The target is a PhnB-like domain-containing protein from Pseudomonadota.

Target sequence: MRLTNYLIFNGNAEAAFKFYEQCLRGKITTMMRFGEAPGCENMPAQTRDWLIHVRLEIGDQVLLASDCPPDRPYDGIKGCSVSIQIHDQAQGERIFNALKENGTVQMPYEKTFWAERFGMLVDQFGVPWMINCEKDR

Starting antibody Fv, with heavy (H:) and light (L:) chains each numbered sequentially: VH: EVQLVQSGAEVKKPGSSVKVSCKASGGSSIVVIISWVRQAPGQGLEWMGGILTIFDSINYAQKFQGRVTITADESTSTAYMELSSLRSEDTAVYYCARMELEDKDIYFSWGQGTLVTVSS VL: NFMLTQPHSVSESPGKTVTISCTRSSGSIGSSYVYWYQQRPGSAPTTVIYRNDERPSGVPDRFSGSIDSSSNSASLTISGLKTEDEADYYCQSAGDETLSLVFGGGTKLTVL

Backbone model:
């Protein structure tokens, strides 16, 4: 059994995942547009280019996403965070600083009573992140 | 490889309803398209409706609007099609077709079909 | 709103080549992908061509698909015809509404 995050965007999933590919040094392995799916080819031109599915692999971990179709309500990404657990302080700092670009820092990446370093941010696409550099194993 | 198993054949009276299930196994995609297609005896394939599961985006053929309901239960990988107010001309084999949008091979796999016979 | 027109039947001898046409009545055949399904008597359809000209794993390479913009049609070509190829064949494109599918009327292939 594996747990996998599935993120929903409103037309900017491609830009977001290309950004995460750089920030997390991952690889996009699947990218499919609405216009490529059977029955969806005749959607409006802008929506045809939106992503019905995208897969980003980061080592043995995976992020997944879709763009919400325009006929469905979209409320943003709320009440959750993608949490990165790592042991390397410098790697955590690099990732935090990359993800915060044009975003909002909620907690700066600093030592806390439970973590060697911990930071929280909402990135430029509205995705909440936590970077947790763990103390001991 | 995705395999689809549909519920068994049914004999129904006019005016009643039928609910056909379509269970997928071997698939791993969260985002799927499921289409329901029927075939009356000696006739061609007729699209009834479809669903894009993660968003519950549903569309029905105008001919069946108001009589057909398509649902999906992602926890069991099972889709359902319910057809109400049955008539003798609804006698057909009902197929589900499923496409896994997380795969690179983007095409429908078909269930074995469910014969629904409507007779008095 | 558009129709996909197929010949009602075609026949050919084993070892020969047959082509089944699928002509779109309005709008461009190239505006959406064309899919082809094989249905043997008493069986469910199976996909033999997807996205105009691609084959699912396990479909022999003697099955091929093509698009002809000048005749506004798609074609399924079966070379080296075998008796097990005797079936009904349906083309399919996306309809105007999201998720909608339009099927051709079907072609009965007889292998003599």
């Amino acid at each position: 059994m594996r747990l996998t995050n599935y993120l929903i965007f409103n037309g900017n999933a491609e830009a977001a995942f290309k950004f995460y590919e750089q920030c997390l040094r991952g690889k996009i392995t699947t990218m499919m547009r609405f216009g490529e799916a059977p029955g969806c080819e005749n959607m409006p031109a802008q929506t045809r280019d939106w992503l019905i599915h995208v897969r980003l692999e980061i080592g043995d971990q995976v992020l997944l996403a879709s763009d919400c179709p325009p006929d469905r309500p979209y409320d943003g990404i709320k009440g959750c965070s993608v949490s990165i657990q790592i042991h390397d302080q410098a790697q955590g700092e690099r990732i935090f600083n990359a993800l915060k670009e044009n975003g909002t820092v909620q907690m700066p990446y600093e030592k806390t009573f439970w973590a060697e370093r911990f930071g929280m941010l909402v990135d430029q696409f509205g995705v909440p992140w936590m970077i947790n550099c763990e103390k001991d194993r | 490889e995705v395999q689809l198993v549909q519920s068994g054949a049914e004999v129904k009276k006019p005016g009643s309803s039928v609910k056909v299930s379509c269970k997928a196994s071997g698939g791993s995609s969260i985002v799927v398209i499921i289409s329901w297609v029927r075939q009356a005896p000696g006739q061609g394939l007729e699209w009834m409706g479809g669903i894009l599961t993660i968003f519950d985006s549903i569309n029905y053929a105008q001919k069946f609007q108001g009589r057909v309901t398509i649902t999906a239960d992602e926890s069991t990988s099972t889709a359902y099609m319910e057809l109400s107010s049955l008539r003798s001309e609804d006698t057909a084999v009902y197929y589900c077709a499923r496409m896994e949008l997380e795969d690179k091979d983007i095409y429908f796999s078909w269930g074995q079909g469910t014969l629904v016979t409507v007779s008095s | 709103n558009f129709m996909l027109t197929q010949p009602h039947s075609v026949s050919e001898s084993p070892g020969k080549t047959v082509t089944i046409s699928c002509t779109r009545s309005s709008g461009s055949i190239g505006s959406s992908y064309v899919y082809w399904y094989q249905q043997r008597p008493g069986s469910a359809p199976t996909t033999v061509i997807y996205r105009n000209d691609e084959r699912p794993s396990g479909v022999p390479d003697r099955f091929s698909g093509s698009i002809d913009s000048s005749s506004n049609s798609a074609s399924l070509t079966i070379s080296g015809l075998k008796t097990e190829d005797e079936a009904d064949y349906y083309c399919q494109s996306a309809g105007d509404e999201t998720l909608s599918l339009v099927f051709g009327g079907g072609t009965k292939l007889t292998v003599l």

All structures and binding outcomes here are computed predictions, not laboratory measurements.

The H:D103T variant's affinity probably stays level with that of the starting design. In CDR-H3, H:Asp103 has no stable contact with the target, and threonine only grazes target Met32. Nearby, H:Leu101 gains contact with target Ala37. The negative charge appears to matter little at this peripheral position, and the starting sequence remains the working design.

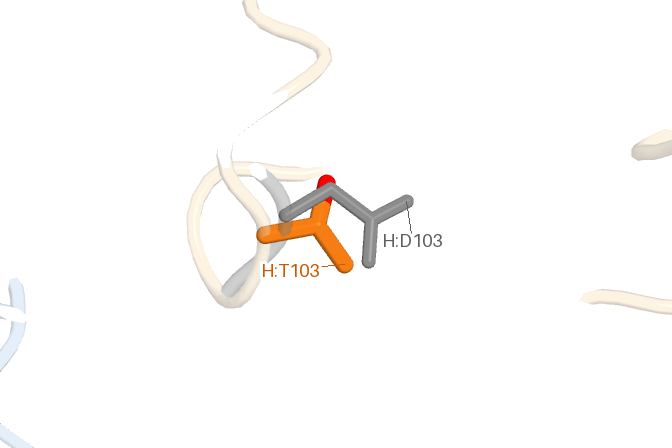
H:D103T, with the old side chain gray and the new one orange; target residues, blue in close-ups, are too distant to be drawn here. The close-ups each come from a single predicted structure, whose polar contacts are dashed; the discussion ignores those that don't recur across predictions.

On this prediction, L:A94K would make binding far weaker. L:Ala94 in CDR-L3 rests against target Gly39 and Glu41, whereas the lysine variant cannot be placed reliably on the target. A lysine near a glutamate can look attractive, but the likely problem is that a long, charged side chain does not fit where a methyl group sat. Alanine stays.

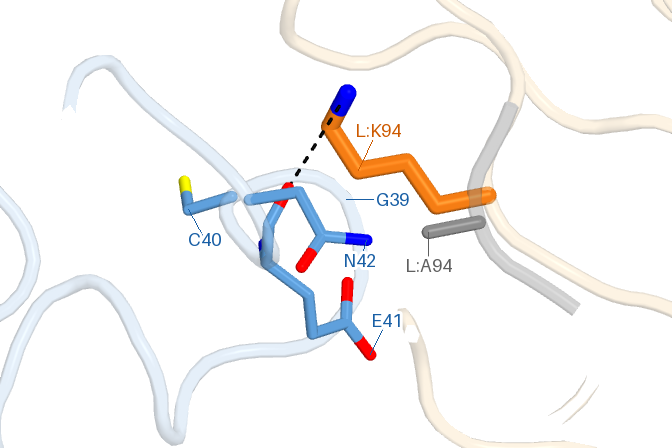
L:A94K, shown with target Gly39, Cys40, Glu41 and Asn42.

H:I106G is predicted to render the antibody more potent at binding the target. H:Ile106 in CDR-H3 lies against target Met32, while glycine only brushes target Met32, Glu36 and Pro38. Elsewhere, H:Ile33 now meets target Cys40, H:Leu52 reaches target Met43, and the L:Ser31 backbone hydrogen-bonds to target Arg48. The salt bridge from L:Arg51 to target Glu36 is lost, as is the contact of L:Ala94 with target Gly39. Removing a branched side chain may let the loops settle more favorably. This variant becomes the working design.

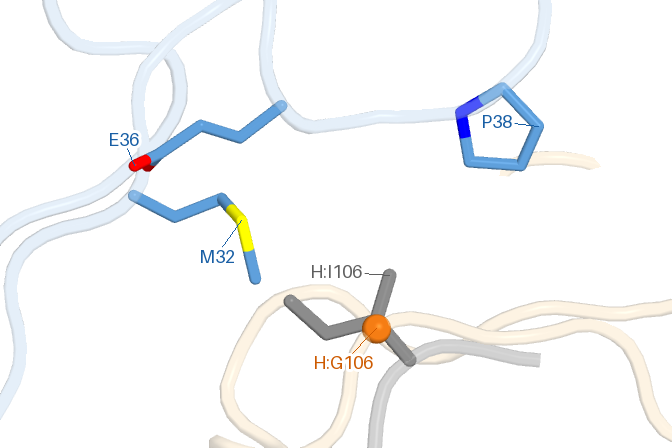
H:I106G, shown with target Met32, Glu36 and Pro38.

For L:S100Y, the predicted binding outlook is strongly negative. Serine and tyrosine alike only skim target Gly39 from CDR-L3. The L:Tyr33 backbone gains a hydrogen bond to target Glu41, but H:Ile33, H:Leu52 and H:Met99 lose their respective contacts with target Cys40, Met43 and Ala37. The ring may disturb the fit of the heavy chain while adding little itself, and serine is kept.

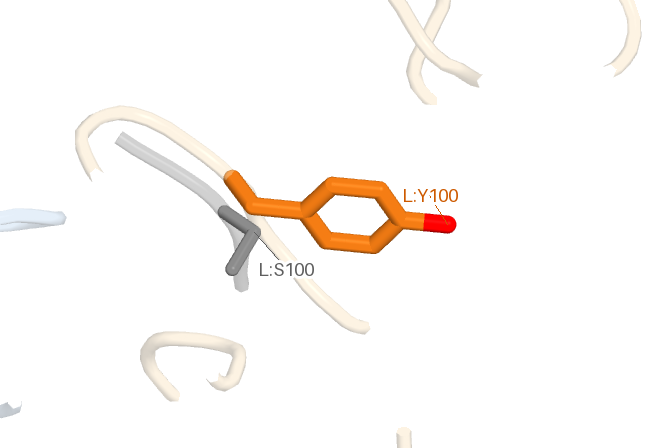
L:S100Y, with no target residue near enough to draw.

With H:F55R/L:Y33K/L:T98L, the complex is predicted to form less readily. H:Phe55 in CDR-H2 covers target Ile8, Ser66, Asp67, Cys68 and Pro69. Arginine keeps the main-chain hydrogen bond to target Arg72 but leaves that patch, lying along Arg72 and bonding to the backbone of target Pro73. In CDR-L1, L:Lys33 trades tyrosine's packing against target Gly35 and Glu36 for a main-chain bond to target Glu41. In CDR-L3, L:Leu98 retains target Met43 and adds Cys40, but cannot make threonine's hydrogen bond to the target Asn42 backbone. Losing the phenyl ring is a plausible cost, though the substitutions cannot be judged separately. None is kept.

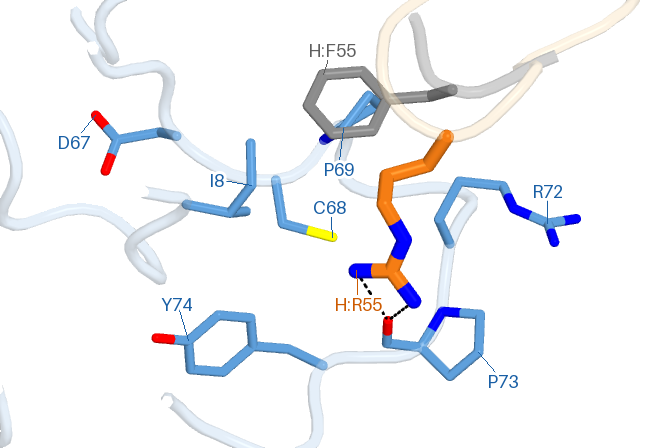
H:F55R, shown with target Ile8, Asp67, Cys68, Pro69, Arg72, Pro73 and Tyr74.

If the binder undergoes H:L52Y/H:F55S/L:Y33Q, its complex is expected to form far less readily. H:Leu52 in CDR-H2 contacts target Met43 and Ile52; tyrosine contacts target Phe34, Ile52 and Pro69 and hydrogen-bonds to the Ile52 backbone. H:Ser55 preserves the bond to target Arg72, but of phenylalanine's patch it touches only Pro69. L:Gln33 shifts from target Gly35 and Glu36 to Glu41. Again a polar residue replaces H:Phe55 in a losing combination, which suggests, without proving, that the ring matters. The working design is unchanged.

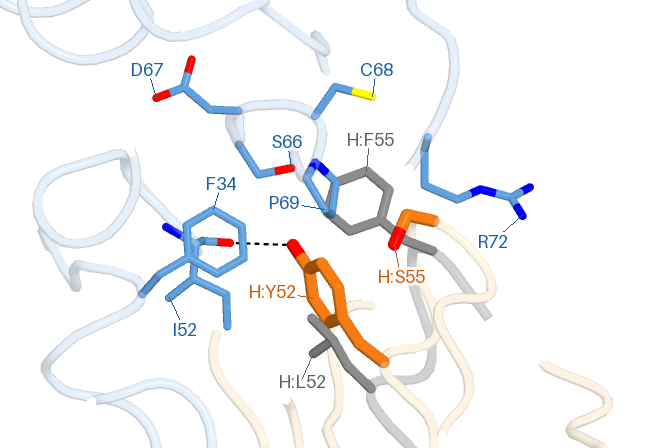
H:F55S and H:L52Y, shown with target Phe34, Ile52, Ser66 to Pro69, and Arg72.

The L:E97S variant's affinity probably sinks far below that of the working design. This CDR-L3 glutamate has only a glancing contact with target Asn42, and serine an equally faint one with target Gly39. L:Ala94 regains target Gly39, but the heavy chain loses the same contacts with target Ala37, Cys40 and Met43 as with L:S100Y. The effect is probably indirect, perhaps through loop shape, and glutamate stays.

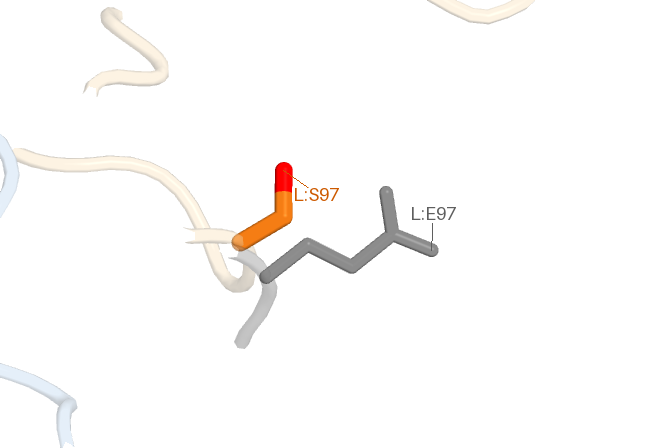
L:E97S, with no target residue near enough to draw.

On this prediction, H:M99V would make binding stronger. H:Met99 in CDR-H3 spans target Ala37 and Pro38. The shorter valine holds Pro38 while H:Leu101 takes over Ala37, although L:Thr98 loses its bond to the target Asn42 backbone. A compact, less flexible hydrophobic side chain may fit the proline ring at a lower entropic cost. The substitution joins H:I106G in the working design.

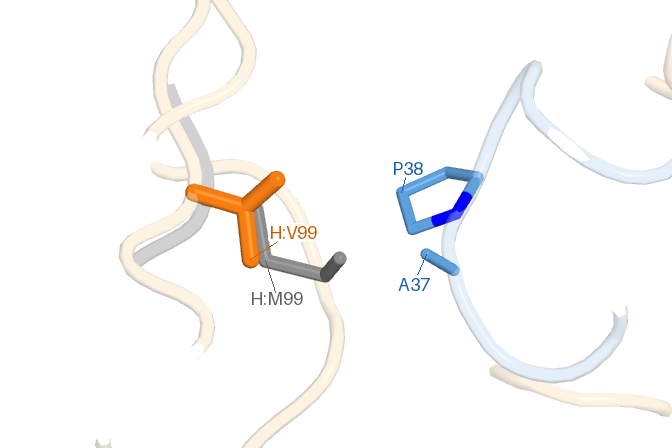
H:M99V, shown with target Ala37 and Pro38.

L:S31T/L:R51Y/L:L99I is predicted to render the antibody a less potent binder. L:Thr31 loses serine's main-chain bond to target Arg48 and only grazes target Glu41 and Asn42. In CDR-L2, L:Tyr51 still bonds to the backbone of target Glu36 but lacks arginine's packing against that acidic residue. L:Ile99 keeps the backbone pairing with target Gly39 and loses contact with target Met43. A new backbone bond from L:Ser100 to target Gly39 apparently cannot compensate. No single substitution can be blamed, and all are dropped.

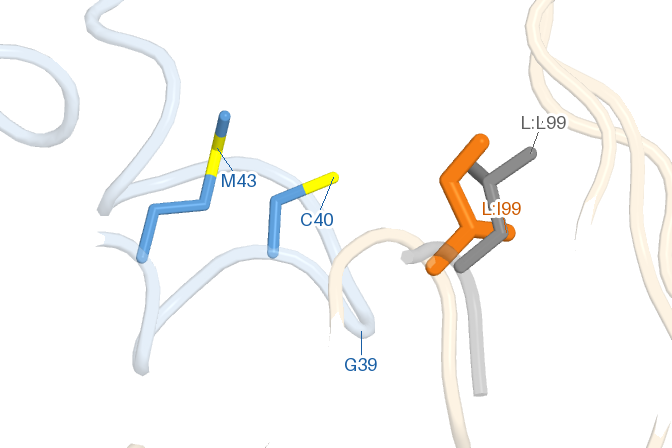
L:L99I, shown with target Gly39, Cys40 and Met43.

With H:T53P/H:E100D/L:Y33N, the modelled complex forms more readily. Neither heavy-chain position contacts the target consistently, before or after. L:Asn33 keeps the main-chain bond to target Glu41 that tyrosine makes in the working design, and replaces ring packing against target Gly35 and Glu36 with a hydrogen bond to the Gly35 backbone. A small amide suits exposed backbone, but proline might also stiffen CDR-H2 and aspartate might adjust CDR-H3, so the credit belongs to the set. All three enter the working design.

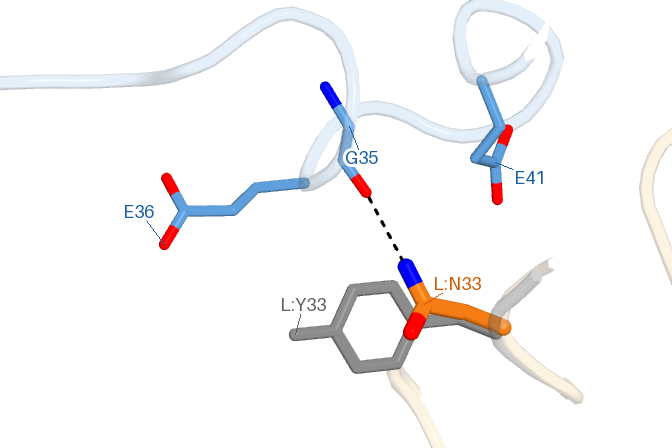
L:Y33N, shown with target Gly35, Glu36 and Glu41.

If the binder undergoes H:D105F, its complex is expected to form less readily. Neither residue at this CDR-H3 position engages the target steadily. H:Val31 gains target Ile52 and L:Ala94 bonds to target Asn42, but H:Ile33, L:Ser31 and L:Asn33 let go of target Cys40, Arg48 and Gly35, respectively. A hydrophobic ring with no target partner may shift the surrounding loops. Aspartate is retained.

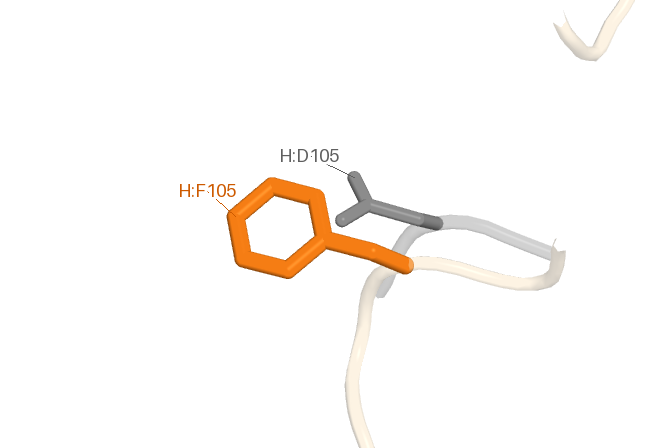
H:D105F, with no target residue near enough to draw.

The H:L101Y/L:N33R/L:L99W variant's affinity probably falls far below that of the working design. H:Tyr101 keeps leucine's contacts with target Met32, Ala37 and Ile52, and adds packing and a hydrogen bond at target Pro38. L:Trp99 stays paired with target Gly39 and adds Cys40. L:Arg33 leans on target Glu41 without asparagine's hydrogen bonds. Meanwhile, H:Leu52 leaves target Ile52, and L:Ser31 and L:Arg51 lose their bonds to target Arg48 and Glu36. Together, the larger side chains may crowd the interface, and none is adopted.

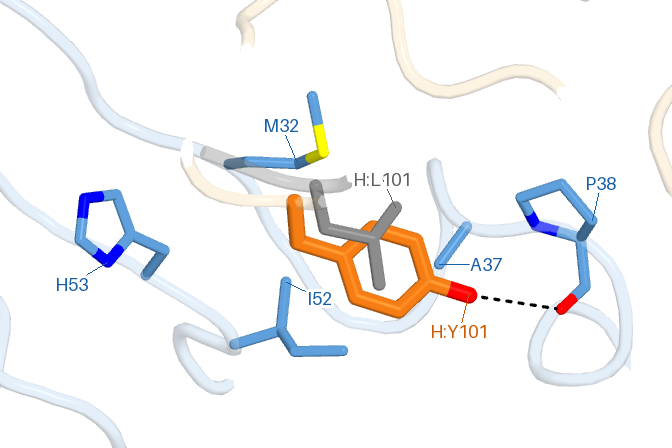
H:L101Y, shown with target Met32, Ala37, Pro38, Ile52 and His53.

On this prediction, L:S31Y would leave binding about the same. The hydrogen bond from this CDR-L1 position to target Arg48 uses the antibody's backbone and survives the substitution. The ring also lies against Arg48, with no evident benefit, so serine stays.

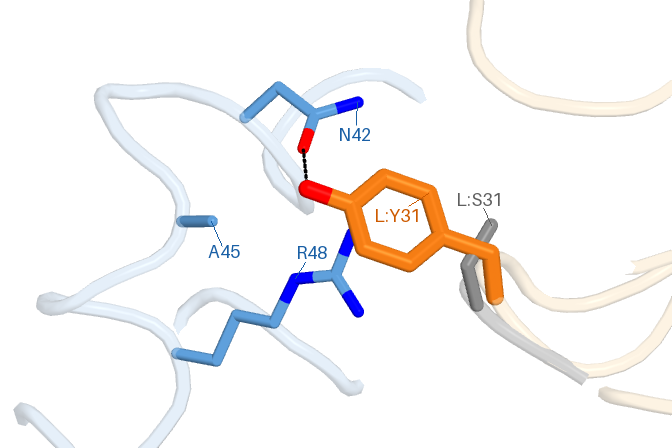
L:S31Y, shown with target Asn42, Ala45 and Arg48.

For L:L99S, the predicted binding outlook is strongly negative. Serine preserves leucine's backbone pairing with target Gly39, so the local contact does not explain the drop. L:Asn33 and L:Tyr35 gain hydrogen bonds to target Glu41, but H:Ile33, H:Phe55 and L:Ser31 lose target Cys40, Asp67 and Arg48, respectively. Leucine may support the shape of CDR-L3, and it is kept.

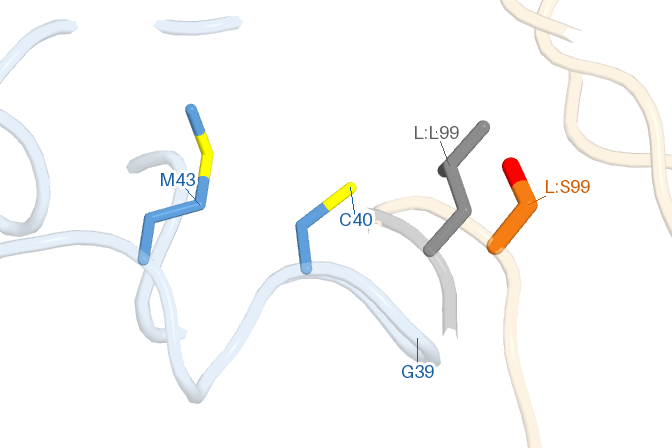
L:L99S, shown with target Gly39, Cys40 and Met43.

The best design overall carries H:T53P/H:M99V/H:E100D/H:I106G/L:Y33N. It is predicted to bind far better than the starting design, and its interface is modelled with confidence.

Final sequence: VH: EVQLVQSGAEVKKPGSSVKVSCKASGGSSIVVIISWVRQAPGQGLEWMGGILPIFDSINYAQKFQGRVTITADESTSTAYMELSSLRSEDTAVYYCARVDLEDKDGYFSWGQGTLVTVSS VL: NFMLTQPHSVSESPGKTVTISCTRSSGSIGSSNVYWYQQRPGSAPTTVIYRNDERPSGVPDRFSGSIDSSSNSASLTISGLKTEDEADYYCQSAGDETLSLVFGGGTKLTVL

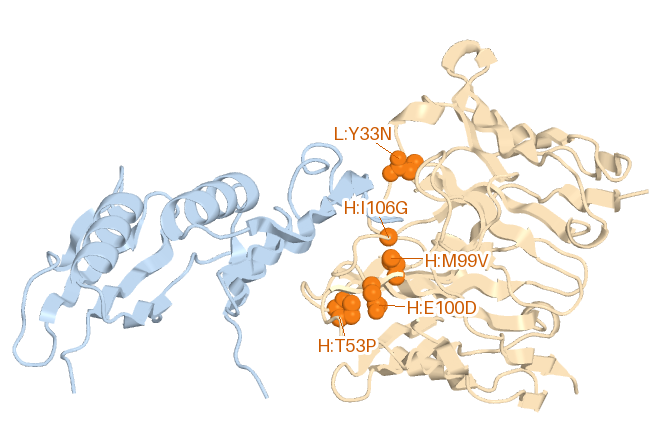
The whole final complex, with the target pale blue, the binder pale orange and the side chains that differ from the start as orange spheres.

Against this target, the predictions favor a largely hydrophobic heavy-chain surface. H:Phe55 spreads an aromatic ring over target Ile8 and Ser66 to Pro69, while the aliphatic H:Ile30, H:Val31 and H:Ile54 meet target Tyr6. H:Ile33, H:Leu52 and H:Leu101 together cover target Met32, Ala37, Cys40, Met43 and Ile52. Target Pro38 is served by a compact H:Val99 and the rings of H:Phe108 and L:Tyr35, with H:Gly106 leaving room nearby.

On the light chain, they favor hydrogen bonding along target Gly35 to Asn42, through the polar side chains of L:Asn33 and L:Arg51 and the backbones of L:Asn33, L:Gly95 and L:Leu99. They argue for keeping L:Ala94 and L:Ser100 small, and against serine in place of L:Glu97 or L:Leu99 or phenylalanine in place of H:Asp105. Less certainly, since the evidence comes from combinations, they disfavor polar replacements for H:Phe55 and enlarging several side chains around target Pro38 to Glu41 at once.